# Mutating a minibinder against a bacterial glutathione S-transferase

The target was a glutathione S-transferase family protein from Gammaproteobacteria. Every structure and binding outcome described here was computed, not measured.

Target sequence: MYRLHGFYTQNSLKALYVLEELGVDFEFHYVDLFKGEHRGEAFRRMTPVGKVPVLEHDGSYLFESGAICRYLANAERSPLYPADPKQRAQVDQWLDFFANHIGRWLTTLYFERLLKPQAGLGPTNEPACEEAERFAHQQLKMLERSLEGSEYLANNALSIADLFGFALAEQIWELEFPVDDYPRVKAWLERIAARDCVARARARLAAAM

Starting design, a 72-residue minibinder: MSEKDKIFEKIREKIKNAKTQEEFSKYFKEYVGEMAEEYSKDFDKEERKLFLAIAEQGAKKYIRLVAPLYEQ

The binder's third helix supplied most of the modelled interface. F51, I54 and A55 gathered around target F34, while A53, E56 and Q57 met the target's L114–A119 stretch. Farther along, K61 and R64 formed salt bridges with target glutamates, and Y62 lay against target Y8, L205 and M209. The second helix reached target F34, K35 and M209.

## 1. Y31F, E46L, Y62F, R64F

With Y31F, E46L, Y62F and R64F, the modelled interface deteriorated sharply. No reliable binding pose emerged. Binder Y62 had hydrogen-bonded to the backbone of target L205, and R64 had paired with target E170 and E174. Phenylalanine can do neither, though no single mutation could be blamed.

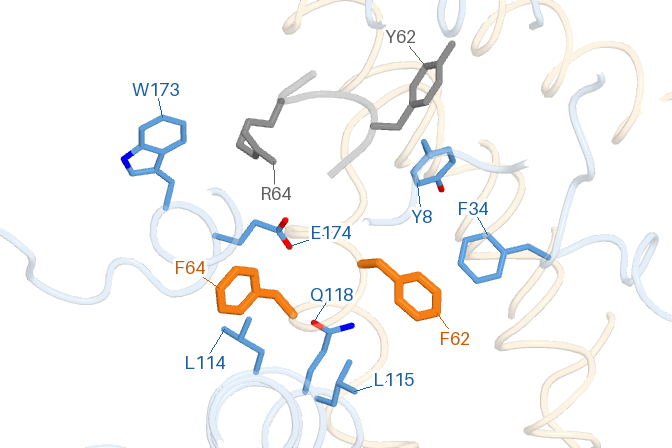
R64F and Y62F overlaid on the earlier pose, with target Y8, W173 and E174 among the residues drawn; old side chains are gray, new ones orange and target residues blue. Throughout, dashed lines are the polar contacts of just the one model drawn; the text counts only contacts that most of the models share.

## 2. L52K

L52K was computed to be favorable and became the current lead. Neither side chain touched the target consistently. Elsewhere, binder M35 gained contact with target F34, and R64 lost its salt bridge to target E174. Lysine may suit an exposed position better, but the contacts did not explain the gain.

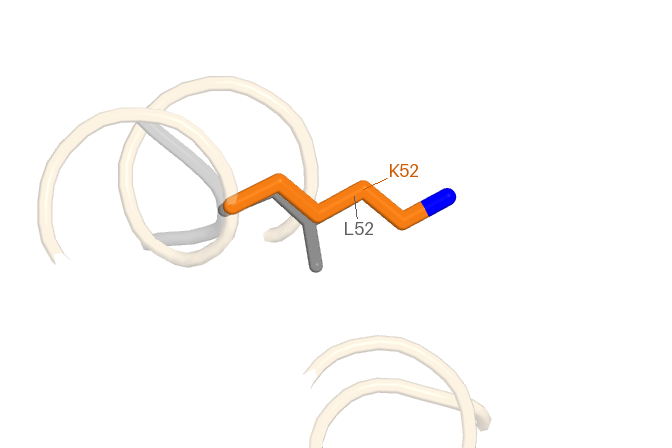
L52K, with no target residue near enough to draw.

## 3. Y62R

Y62R was predicted to diminish binding greatly, and the candidate had no dependable pose. The tyrosine had fitted against target Y8, L205 and M209 while donating a hydrogen bond. A flexible, charged arginine probably matched this largely nonpolar site poorly.

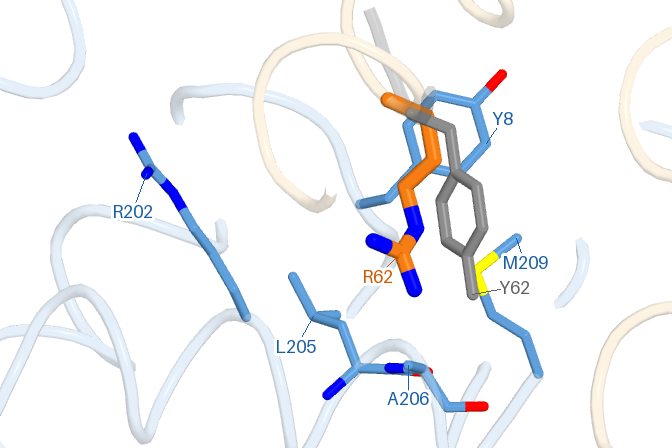
Y62R with target Y8, L205 and M209.

## 4. E56I

E56I was expected to give a much weaker binder. Isoleucine still touched target Q118 but could not keep the glutamate's hydrogen bond. That loss may have contributed, as may isoleucine's branched, wholly nonpolar shape beside an amide.

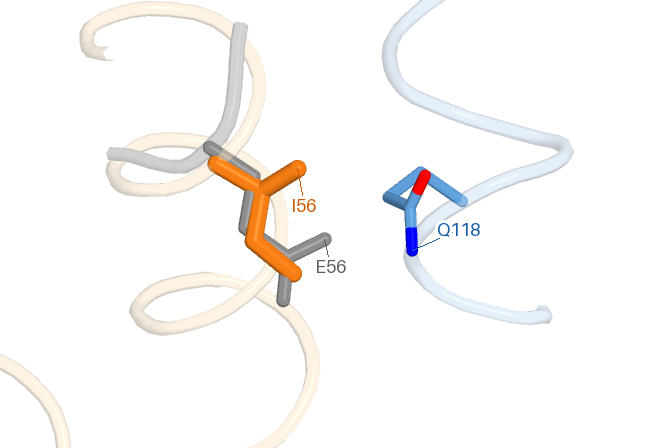
E56I with target Q118.

## 5. A55K, Q57N, Y62F, L65F

Combining A55K, Q57N, Y62F and L65F was computed to be highly unfavorable. The binder could not be placed with confidence. The mutations put a charge where A55 had met target F34, shortened the side chain bonding to target Q118, removed the hydroxyl of binder Y62 and added bulk beside target R202. Their effects were inseparable.

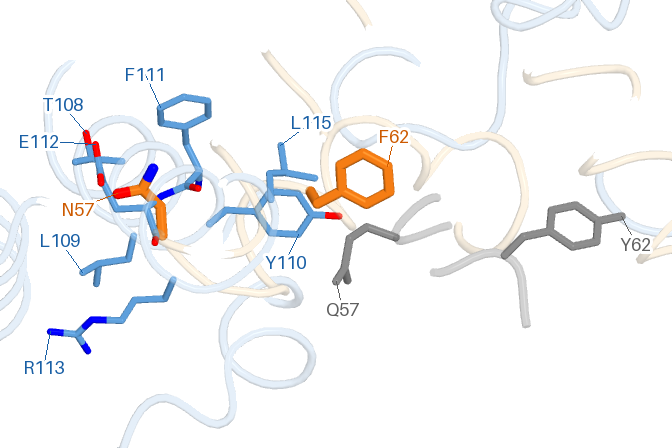
Y62F and Q57N overlaid on the earlier pose, with target Y110, F111 and L115 among the residues drawn.

## 6. Y39N, Q57F

The modelled interface deteriorated severely under Y39N and Q57F, leaving no trustworthy pose. In the current lead, Y39 rested against target K35, while Q57 touched target Y110, L114 and L115 and hydrogen-bonded to Q118. Without a pose, the cause remained unclear.

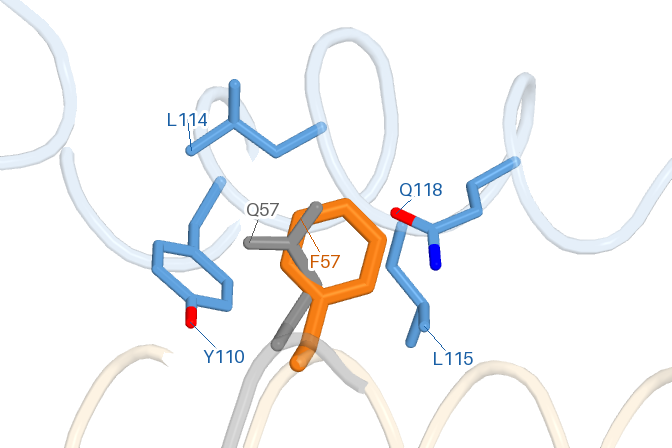
Q57F with target Y110, L114, L115 and Q118.

## 7. Y31F, L65F

Y31F with L65F was predicted to diminish binding substantially. Binder F31 lost the tyrosine's hydrogen bond to target K35 and made no lasting contact. F65 reached beyond target R202 to L13, Y17, A201 and L205, but binder V66 lost target A206. The ring's wider reach did not translate into a better prediction for the pair.

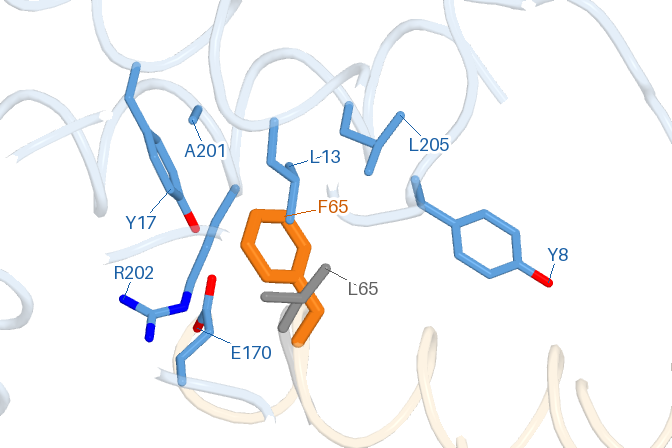
L65F with target L13, Y17, R202 and L205.

## 8. Y39S, Q57F

The candidate carrying Y39S and Q57F was expected to be a far weaker binder. S39 only grazed target F34 and K35, and F57 kept the contacts with target Y110, L114 and L115 but not the bond to Q118. The pose shifted, and binder A53 and E56 lost their contact and hydrogen bond, respectively, with target Q118. Regaining the salt bridge from binder R64 to target E174 evidently did not compensate.

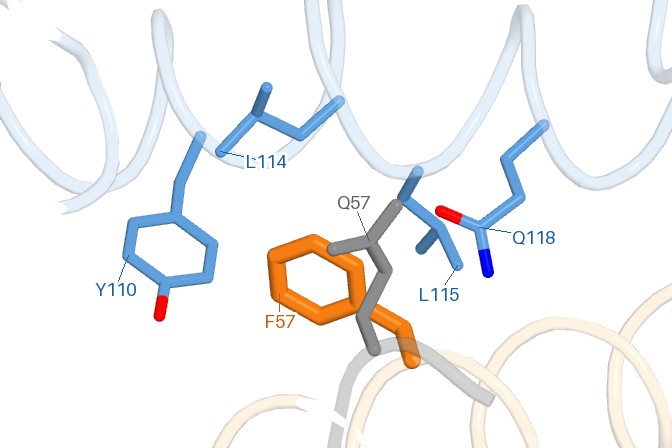
Q57F with target Y110, L114, L115 and Q118.

## 9. F28Y, Y39N

With F28Y and Y39N, the modelled interface improved, and both were carried forward. Y28 preserved the ring's contact with target M209, whereas N39 merely brushed target F34 and K35. Target M209 also gained binder I15 as a neighbor and lost Y62. These modest changes offered no clear explanation, but position 39 apparently did not need a ring.

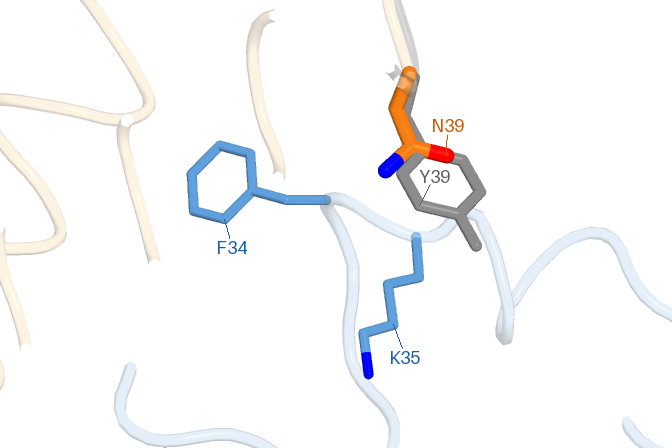
Y39N with target F34 and K35.

## 10. R12Q, Q57Y

R12Q and Q57Y together were computed to be unfavorable. Q12 removed a positive charge near target K35 but made no stable contact. Y57 stayed against target Y110, L114 and L115 and lost the hydrogen bond to Q118. Any relief of charge repulsion seemed insufficient to offset the pair's costs.

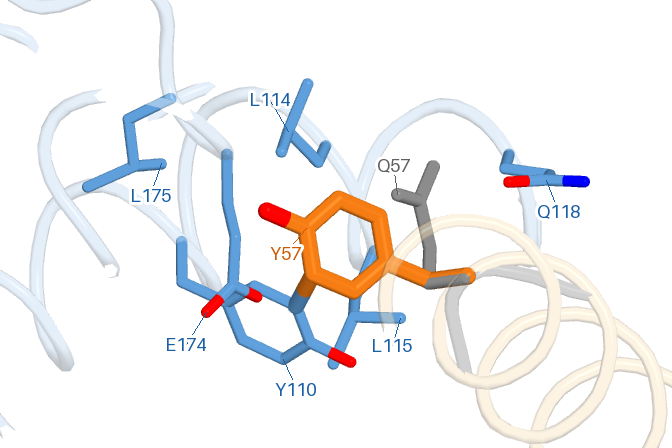
Q57Y with target Y110, L114, L115 and Q118.

## 11. I54R, A55L, E56H, Q57F

The combination of I54R, A55L, E56H and Q57F was predicted to boost binding and became the current lead. R54 kept the contacts with target F34 and L115, plausibly through its long aliphatic stem, and L55 offered F34 a larger nonpolar partner. H56 lay against target Q118, and F57 touched target Y110, L114, L115 and Q118. Binder R12 also reached target M209, and N39 settled against target F34 and K35.

Both hydrogen bonds to target Q118 were gone, so closer packing may have replaced them. No mutation could be credited alone. Y39N and Q57F, so unfavorable together in candidate 6, now coexisted, suggesting that their surroundings mattered.

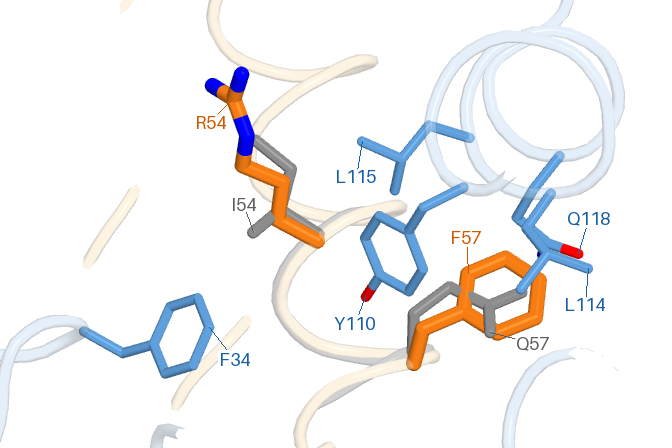
Q57F and I54R with target F34, Y110, L114, L115 and Q118.

## 12. Y28W, K49L, L50D, Y62L

Y28W, K49L, L50D and Y62L were expected to make a much weaker binder, and no convincing pose was found. The set enlarged the ring beside target M209, replaced a marginal lysine, put an acid where L50 had met target L121, and removed the ring and hydroxyl of binder Y62. The last two were plausible, unproven causes.

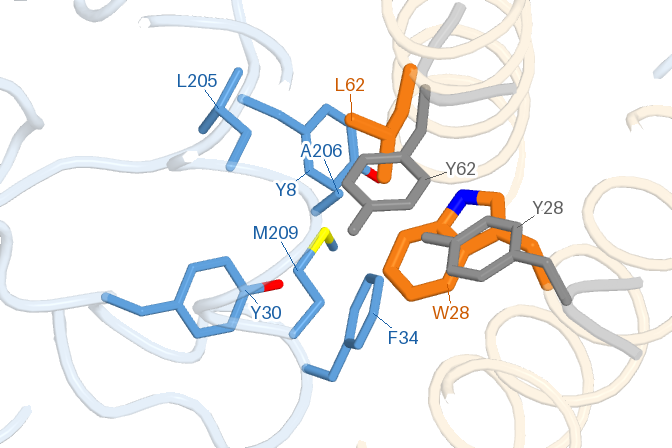
Y62L and Y28W with target Y8, F34, L205 and M209.

## 13. M35F, A53F

Under M35F and A53F, the modelled interface deteriorated drastically, and the binder's placement became uncertain. Binder M35 had leaned on target K35, and A53 had nestled among target L115, Q118 and A119. A ring may have been too bulky at either site.

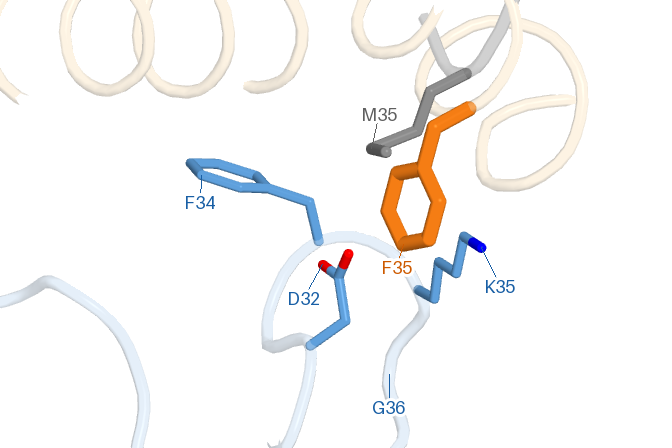
M35F overlaid on the earlier pose, with target D32, F34, K35 and G36.

## 14. K49E

K49E left predicted binding essentially unchanged and was not kept. Lysine had skimmed target A119 and L121, while glutamate rested against A119. Binder N39 traded its packing for a hydrogen bond to the backbone of target F34. Tolerance of a charge reversal suggested that position 49 was peripheral.

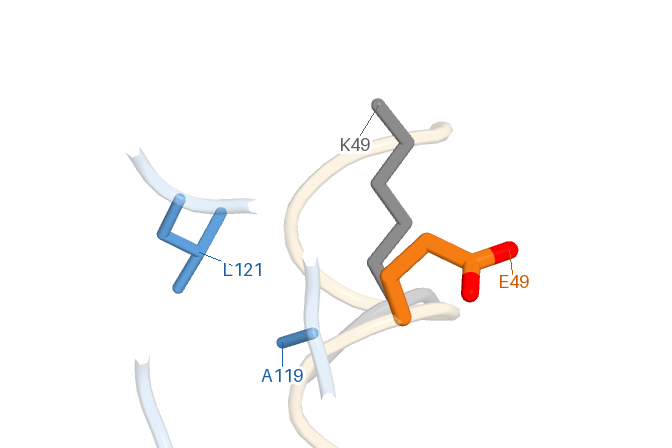
K49E with target A119 and L121.

## 15. R54K

R54K was computed to be neutral, so the current lead stood. Lysine touched target F34 and L115 just as arginine had, consistent with an aliphatic stem mattering more than the particular charged tip.

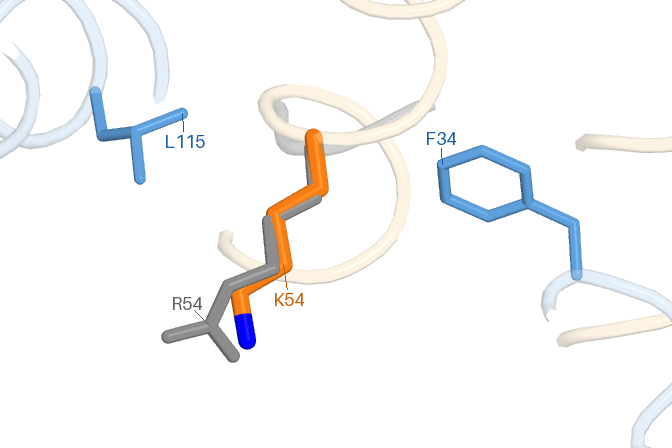
R54K with target F34 and L115.

## 16. L69V

With L69V, the modelled interface was about as good as before, and the mutation was not adopted. Contact moved from target A203 to R202 and A206, while binder L65 switched from target R202 to L205. This edge seemed to accommodate either aliphatic residue.

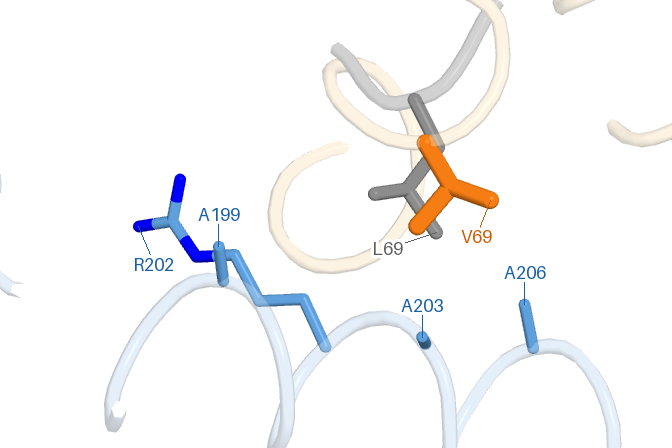
L69V with target R202, A203 and A206.

## The final design

Candidate 11 was the best overall, carrying F28Y, Y39N, L52K, I54R, A55L, E56H and Q57F. Its interface was modelled with confidence, and it was expected to be a far stronger binder than the starting design.

Final sequence: MSEKDKIFEKIREKIKNAKTQEEFSKYYKEYVGEMAEENSKDFDKEERKLFKARLHFGAKKYIRLVAPLYEQ

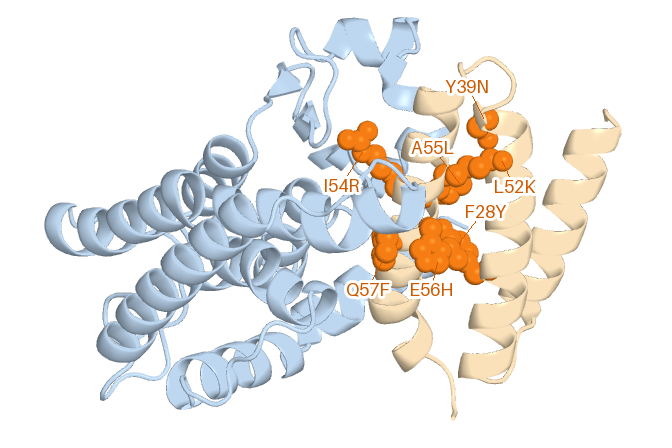
The final complex, with the target pale blue, the binder pale orange and side chains differing from the start as orange spheres.

## What the predictions favored

The predictions favored a third helix that covered the target's nonpolar patches. Target F34 took binder F51, L55 and a side chain with an aliphatic stem at 54. Around target Y110–A119, the best arrangement combined small A53 with rings at 56 and 57, although F57 was favorable only alongside the mutations at 54–56. Binder L50 covered target L121, and I15, Y28 and Y31 surrounded target M209.

Tyrosine was preferred at binder position 62, supplying a ring for target Y8, L205 and M209 and a hydrogen bond to the L205 backbone. Every candidate that replaced it lost a reliable pose, though only arginine was tried alone. The final model also had hydrogen bonds from binder Y31 to target K35 and from the G58 backbone to target Y8, plus a salt bridge from binder K61 to target E174.

The predictions argued against Y62R and E56I and, less certainly because they came in groups, against Y31F, L50D and phenylalanine at binder positions 35, 53 or 65. Binder positions 49 and 69 tolerated the changes tried, and lysine was preferred to leucine at 52, away from the target.